A phenylalanine on one of the target's loops sat among more binder side chains than most of its neighbours, in a site crowded with aromatic rings. The target was an archaeal DUF192 domain-containing protein, and the binder was a 112-residue nanobody. All structures and effects on binding described here were computed, not measured.

Target sequence: MLVRKGARVVCNARLCDGFFSKFRGLMFRREAVPLLFVFDSEARERNAIHSFFCPRFDAVFMDRRKRIVGVEKNIAPWKIAVFPRKAFGYLLELPVGGAKGLREGDALKWTG

Starting nanobody: EVQLVESGGGLVQAGGSLRLSCVASGITLSGRLLAWYRQPPGNERDWVATIYGGHTGSADSVKGRFTVSRDNAKNTLYLQMNSLEPEDTATYYCWDAYEKIWGQGTLVTVSS

This is the structural model for those sequences.
């Protein structure tokens, strides 16, 4: 999936829309790769991800209208739950540095 | 019904050892992501160690002293704690990532 902010290509992400693909995520990778997580509904804690056995990564949390509601950079491994202050329905995981220039309120788009 | 029950806690002198057990019922522990956490008096729960398949990870503060393991035949998660320090005093909990459940905890007190 090619993810854009306006004309800017942010990344080419692999889709994670099932329980096991989201649970696996970046586990056992040496470096983060772009992943786009799709949740059934907007939530905070219920949609939290873990970082066990993951490399460090950036996370871009978006609502169901694809607007950024939180950005967490350089997330450490071994966290039981990572989630932003606001409810989200999409999550973009990126290599560290990949979220540079992305802010709350920005709109992203992708086609599949 | 799914339950996790910790045991093996107690009072031990600094430098001593304890082995904690977490017995599961209602689920099979094999292949699951399982973790030990601890809650020092008056503090939040801190990550201690995690096991998933044949992979393990542990917090820097316990690295080299604590070892997480699993006995699939006994459906039991273990935490071997060596070279105990007063700072290790806490209630220890096991946690299952799939059911997102905690045990009731077992108290470890390390005296100087």
């Amino acid at each position: 999936m090619l993810v854009r902010k306006g004309a800017r290509v942010v990344c080419n992400a692999r889709l994670c829309d099932g329980f096991f693909s989201k649970f696996r995520g970046l586990m056992f990778r040496r470096e983060a790769v772009p992943l786009l997580f799709v949740f059934d509904s907007e939530a905070r804690e219920r949609n939290a991800i873990h970082s066990f056995f993951c490399p460090r990564f950036d996370a871009v949390f978006m609502d169901r209208r694809k607007r950024i509601v939180g950005v967490e950079k350089n997330i450490a491994p071994w966290k039981i739950a990572v989630f932003p202050r606001k409810a989200f329905g999409y999550l973009l995981e990126l290599p560290v540095g990949g979220a540079k220039g992305l802010r709350e309120g920005d709109a992203l788009k992708w086609t599949g | 019904e799914v339950q996790l029950v910790e045991s093996g806690g107690g009072l031990v002198q600094a430098g001593g050892s304890l082995r904690l057990s977490c017995v599961a019922s209602g689920i099979t522990l094999s292949g699951r992501l399982l973790a030990w956490y601890r809650q020092p008096p008056g503090n939040e729960r801190d990550w201690v160690a995690t096991i998933y398949g044949g992979h393990t990870g542990s917090a820097d503060s316990v690295k080299g002293r604590f070892t997480v393991s699993r006995d699939n035949a006994k459906n039991t998660l273990y935490l071997q704690m060596n070279s105990l320090e007063p700072e290790d005093t806490a209630t220890y909990y096991c946690w299952d990532a799939y059911e997102k459940i905690w045990g009731q905890g077992t108290l470890v007190t390390v005296s100087s």

Residues are numbered sequentially along each chain, not by an antibody scheme. That phenylalanine was the target's Phe53, and the binder's Leu33, Thr50, Tyr52 and His55 gathered around it. In each round a script changed the parent, meaning the best design so far, and the variant was compared with that parent.

Round 1 made L33E in CDR1, and predicted affinity fell sharply. The binder's leucine had nestled against the target's Phe23, Phe52 and Phe53, whereas the glutamate variant could not be placed reliably on the target. Burying a carboxylate among these rings would probably cost it its water without supplying a partner.

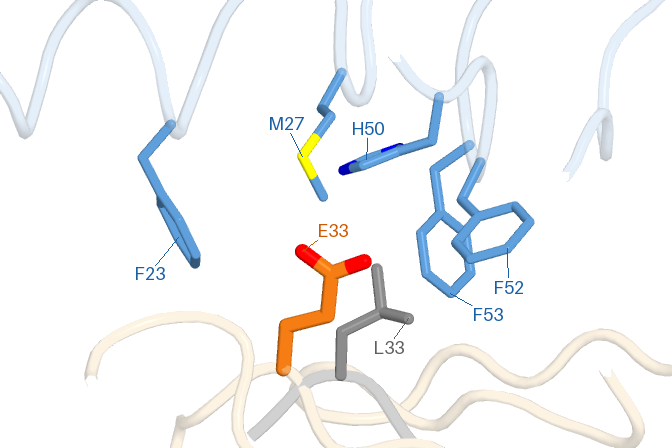
L33E beside the target's Phe23, Phe52 and Phe53, with the old side chain gray, the new one orange and the target's residues blue. The close-ups each come from a single predicted structure, whose polar contacts are dashed; the discussion ignores those that don't recur across predictions.

In round 2, the R32N substitution enhanced predicted affinity. Neither the arginine nor the asparagine at this CDR1 position kept a steady hold on the target, so the contacts did not explain the gain. The variant became the parent.

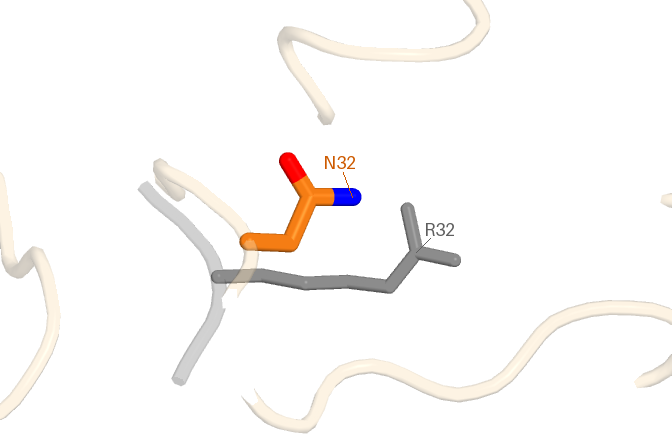
R32N, with no target residue close enough to be drawn.

In round 3, Y52G+T56D greatly weakened modelled binding. In CDR2, Tyr52 had spread across the target's Phe23, Met27, Phe28 and Phe53, while Thr56 only grazed Phe53. The variant had no dependable binding mode. Removing the broad ring was the likelier cause, although the new charge could have contributed.

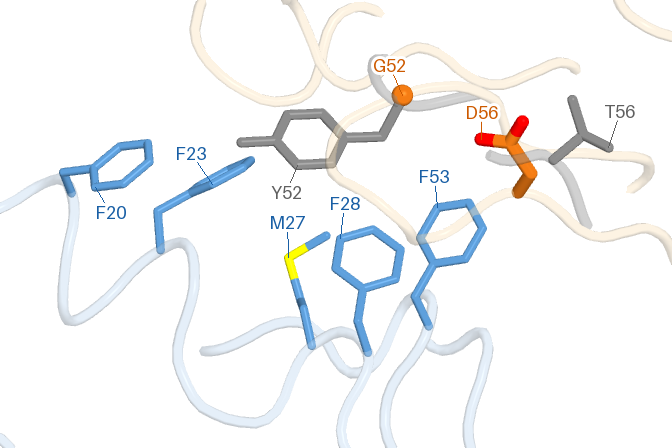
Y52G+T56D laid onto the parent's pose, near the target's Phe23, Met27, Phe28 and Phe53.

Round 4 tried Y52F+H55F, which lost heavily to the parent on predicted affinity. The binder's His55 had rested against the target's Phe28 and Phe53, alongside Tyr52. Both replacements were still aromatic, yet the complex became uncertain. The tyrosine hydroxyl, the histidine nitrogens or the exact ring shapes may have mattered, but the pair could not separate these possibilities.

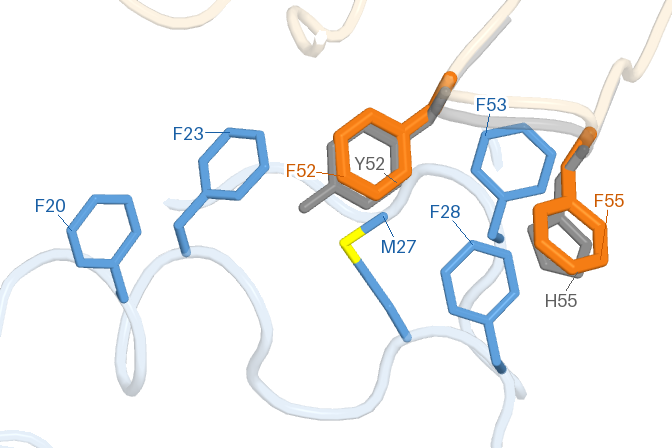
Y52F+H55F near the target's Phe23, Met27, Phe28 and Phe53.

G57D, in round 5, was a large predicted loss for binding. This CDR2 glycine had just brushed the target's Phe53 and Trp78, and with aspartate there no trustworthy pose emerged. Glycine can occupy tight spaces and adopt unusual backbone angles, so even one that contributes little contact may be hard to replace.

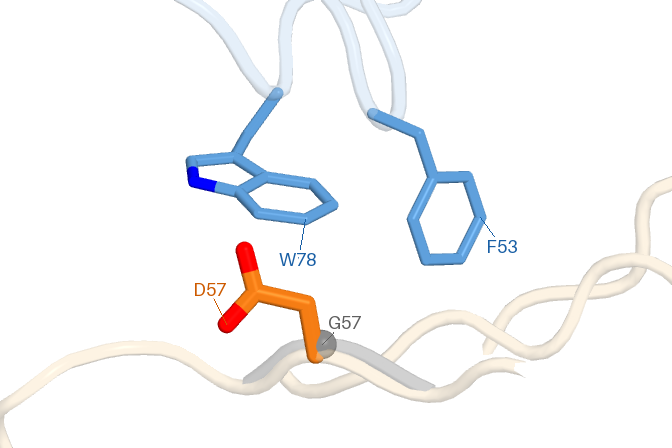
G57D laid onto the parent's pose, beside the target's Phe53 and Trp78.

Round 6 introduced T50M, and computed affinity dropped far below the parent's. Thr50 of CDR2 had fitted against the target's Phe52 and Phe53, but the methionine variant did not dock convincingly. Methionine often suits aromatic surroundings, which suggested that its extra length was the problem here.

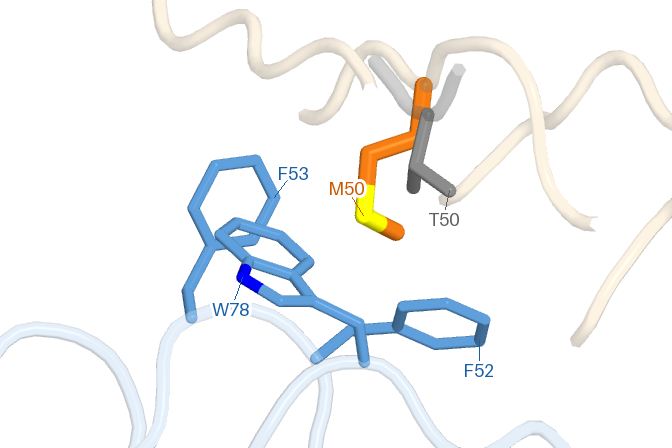
T50M beside the target's Phe52, Phe53 and Trp78.

In round 7, the Y52D+T56G pair markedly reduced predicted affinity. Aspartate replaced the ring that had covered the target's Phe23, Met27, Phe28 and Phe53, and glycine removed the threonine's light touch on Phe53. The pose was again unresolved, as would be expected if this greasy patch needed covering, though neither change was tested alone.

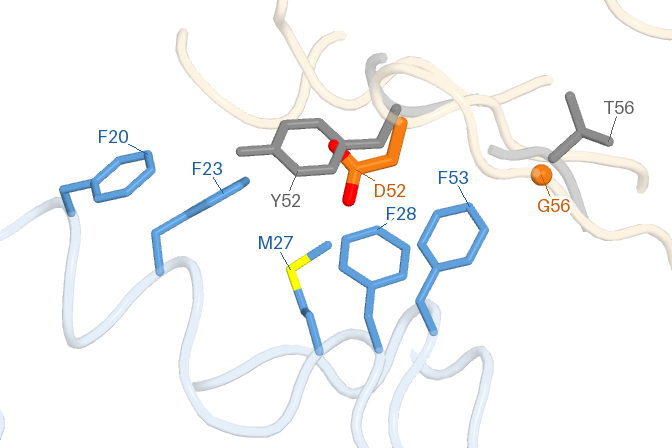
Y52D+T56G laid onto the parent's pose, near the target's Phe23, Met27, Phe28 and Phe53.

In round 8, L33K severely weakened modelled binding. Lysine took the leucine's place among the target's Phe23, Phe52 and Phe53, and no reliable complex formed. With both charges now disfavored, the position appeared to need a nonpolar side chain.

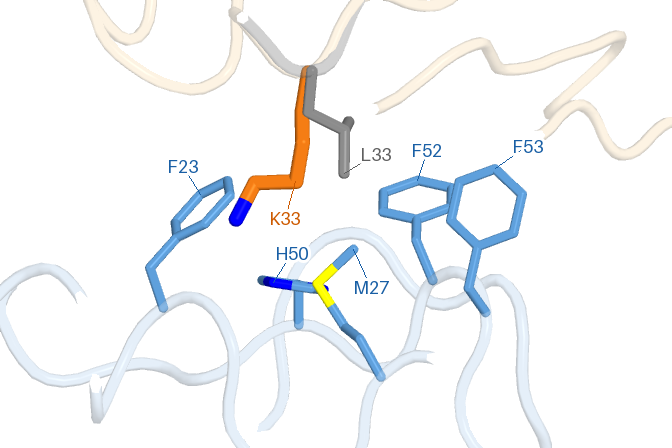
L33K laid onto the parent's pose, near the target's Phe23, His50, Phe52 and Phe53.

Round 9 tested G57W+W95Y, which trailed the parent by a wide margin in predicted affinity. Trp95 of CDR3 had leaned on the target's Phe52 and Ile80, and Gly57 had lain close to Phe53 and Trp78. The variant's placement was uncertain. Crowding at position 57 would fit the earlier aspartate result, but a share for Tyr95 could not be excluded.

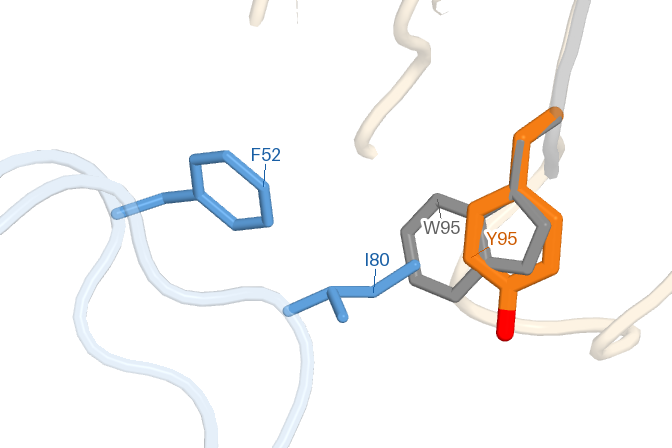
W95Y, with its variant laid onto the parent's pose, beside the target's Phe52 and Ile80.

E99D+K100R, in round 10, was a predicted gain for binding. In CDR3, Lys100 had only skimmed the target's Glu45 and Arg46, whereas Arg100 hydrogen-bonded to the backbone of Glu45 and Ala48. Position 99 made no lasting contact in either form. Arginine's guanidinium group can donate to several carbonyls at once, a plausible source of the gain, although it was not isolated. Both changes were carried forward.

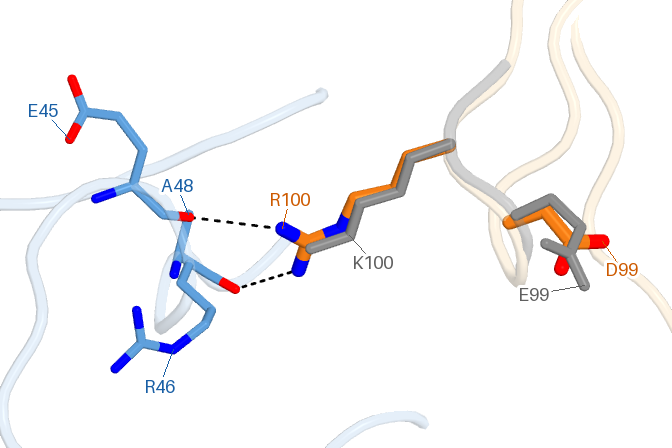
E99D+K100R near the target's Glu45, Arg46 and Ala48.

Round 11 made H55M+W95F, and predicted affinity decreased steeply. Met55 still met the target's Phe28 and Phe53. Phe95 kept the contact with the target's Ile80 but not the one with Phe52, and the binder's Tyr52 came away from Phe23. The thinner packing may have hurt, but the loss could not be assigned to either change.

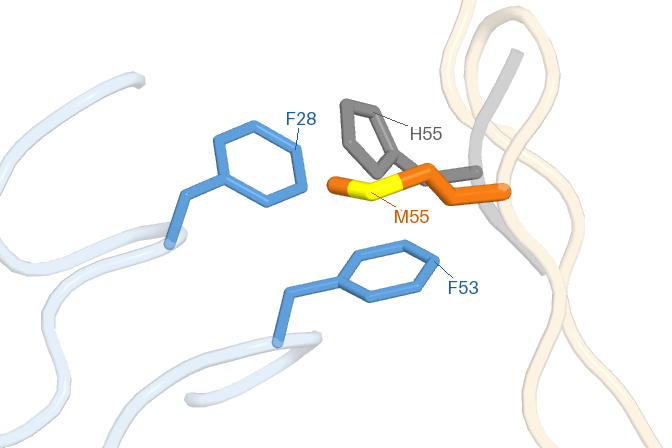
H55M beside the target's Phe28 and Phe53.

In round 12, the H55I substitution greatly reduced computed affinity. Isoleucine lay against the target's Phe28 and Phe53 just as histidine had, and the framework's Tyr37 even gained a hydrogen bond to the backbone of the target's Trp78. The contacts therefore did not account for the loss. Something particular to histidine, perhaps its flat, compact, polar ring, seemed to matter.

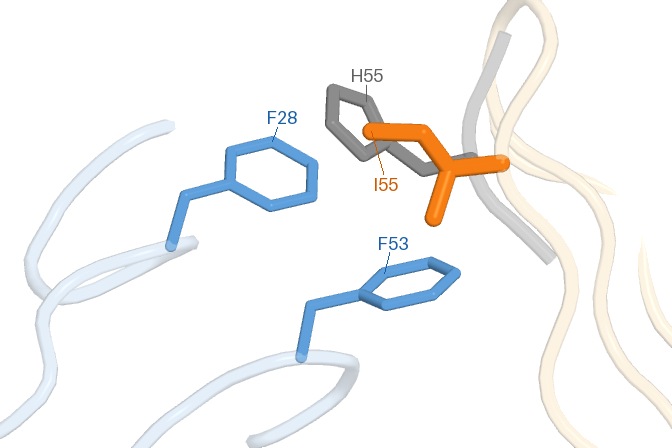
H55I beside the target's Phe28 and Phe53.

In round 13, G57Y+Y98K weakened predicted binding by a large amount. Tyr98 of CDR3 had lain across the target's Phe19, Phe20 and Phe23, and the variant found no credible pose. Either change could have been responsible, since one offered a charge to a row of rings and the other put bulk in the glycine's spot by the target's Phe53 and Trp78.

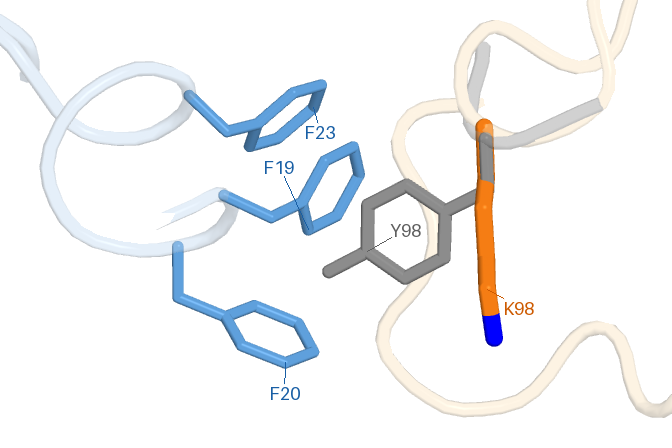
Y98K, with its variant laid onto the parent's pose, beside the target's Phe19, Phe20 and Phe23.

Round 14 tried A97G, which roughly tied with the parent on predicted affinity. The CDR3 alanine had pressed against the target's Phe23, which glycine hardly reached, while the binder's Leu33 picked up a contact with the target's His50. The methyl group appeared dispensable, but the change was not adopted.

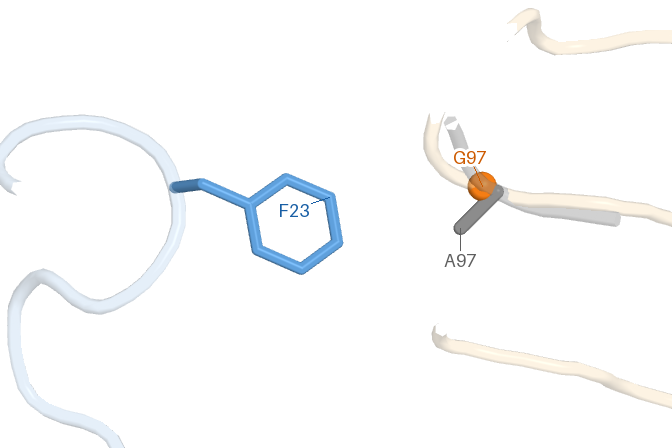
A97G beside the target's Phe23.

T50R+A97L, in round 15, was a major loss for modelled binding. Both changes enlarged small side chains, Thr50 against the target's Phe52 and Phe53, and Ala97 against its Phe23. No reliable arrangement resulted. Overfilling was a reasonable inference, consistent with T50M, and arginine also brought a charge to a nonpolar surface.

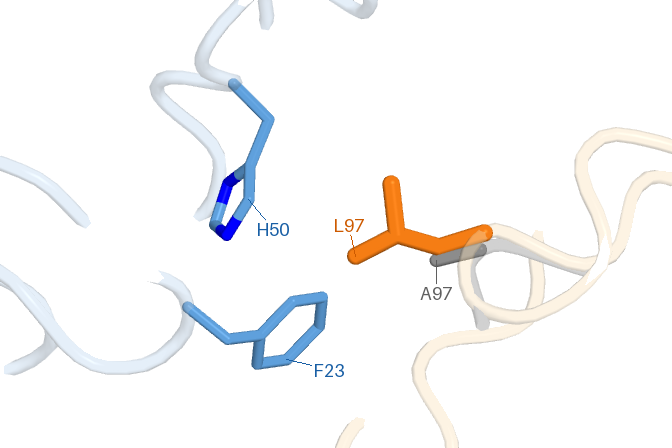
A97L, with its variant laid onto the parent's pose, near the target's Phe23 and His50.

Round 16 introduced W95I+A97G, and predicted affinity rose far above the parent's. Ile95 kept the contact with the target's Ile80 and gave up Phe52, while Gly97 lightly touched Phe23 and Ile80. The binder's Arg100 now settled against Ile80 as well, Trp102 left it, and Leu33 lost contact with the target's Phe53.

Because A97G alone had been neutral, the gain pointed to Ile95, by itself or together with the glycine. Replacing the bulky indole with a compact branched side chain may have let CDR3 close more comfortably around Ile80. This variant became the parent.

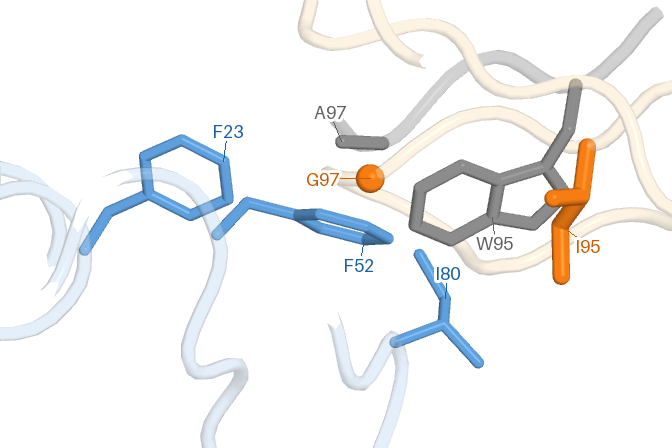
W95I+A97G near the target's Phe23, Phe52 and Ile80.

In round 17, the Y52F+T56R pair reduced predicted affinity. The binder's new phenylalanine held on to the target's Met27, Phe28 and Phe53 but no longer reached Phe23. Arg56 grazed Phe53 much as threonine had. The tyrosine hydroxyl may have extended or positioned the ring, though the arginine could also have been a liability.

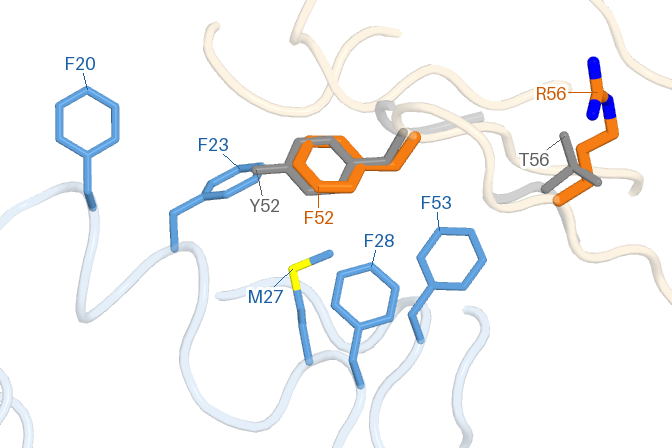
Y52F+T56R near the target's Phe23, Met27, Phe28 and Phe53.

In round 18, G97Y strongly weakened computed binding. Where glycine had made only glancing contact, tyrosine pressed on the target's Phe23, His50 and Ile80, and the binder's Arg100 lost its contact with Ile80. The ring presumably disturbed a better arrangement, showing that added contact need not improve a design.

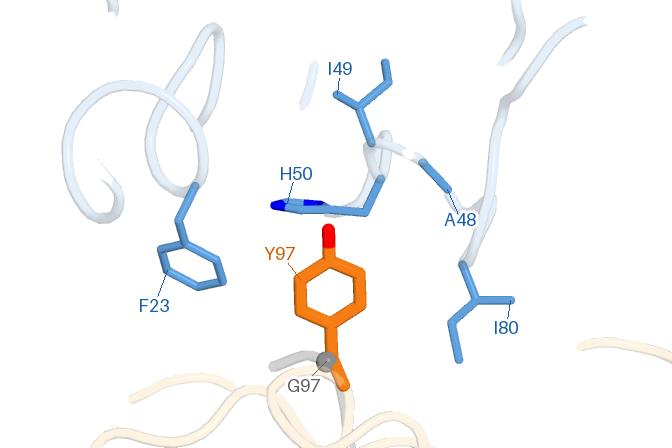
G97Y near the target's Phe23, Ala48, His50 and Ile80.

Round 19 tested Y52M+H55W, which lost badly to the parent on predicted affinity. A flexible chain replaced the tyrosine over the target's Phe23, Met27, Phe28 and Phe53, and a larger ring replaced the histidine by Phe28 and Phe53. The complex could not be modelled with confidence. Both new residues were hydrophobic, suggesting that this patch needed a particular shape as well.

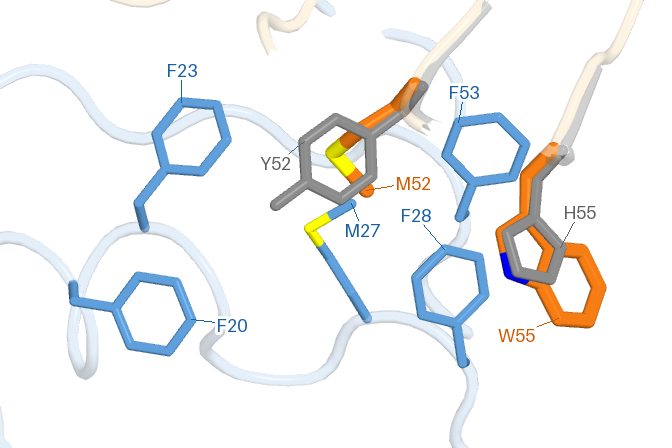
Y52M+H55W laid onto the parent's pose, near the target's Phe23, Met27, Phe28 and Phe53.

The best design overall came from round 16 and carried R32N+W95I+A97G+E99D+K100R. Its predicted affinity was far better than that of the starting nanobody, and its interface was modelled with confidence.

Best design: EVQLVESGGGLVQAGGSLRLSCVASGITLSGNLLAWYRQPPGNERDWVATIYGGHTGSADSVKGRFTVSRDNAKNTLYLQMNSLEPEDTATYYCIDGYDRIWGQGTLVTVSS

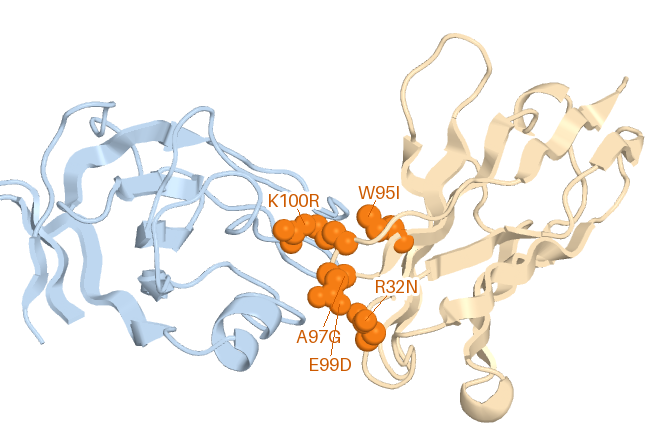
The whole final complex, with the target pale blue, the binder pale orange and the side chains that differ from the start shown as orange spheres.

The predictions favored close, uncharged cover for the target's aromatic patch. On the binder, that meant Leu33 against the target's Phe23 and Phe52, a small Thr50 against Phe52 and Phe53, Tyr52 across Phe23, Met27, Phe28 and Phe53, and His55 beside Phe28 and Phe53. The binder's Tyr98 covered Phe19 and Phe23, and its framework Trp47 met Phe52 and Trp78. Tyr52 and Tyr98 were only ever changed alongside other residues, and Trp47 was never changed, so their roles were less firmly established.

Around the target's Ile80, the predictions favored a compact hydrophobic residue at binder position 95 and a very small one at 97. Hydrogen bonds went to the target's backbone, from Tyr37 to Ile80 and from Arg100 to Glu45, with both side chains also resting against Ile80. The computed results argued against a charge at position 33, a long side chain at 50, replacing His55 or Gly57, and bulk at 97.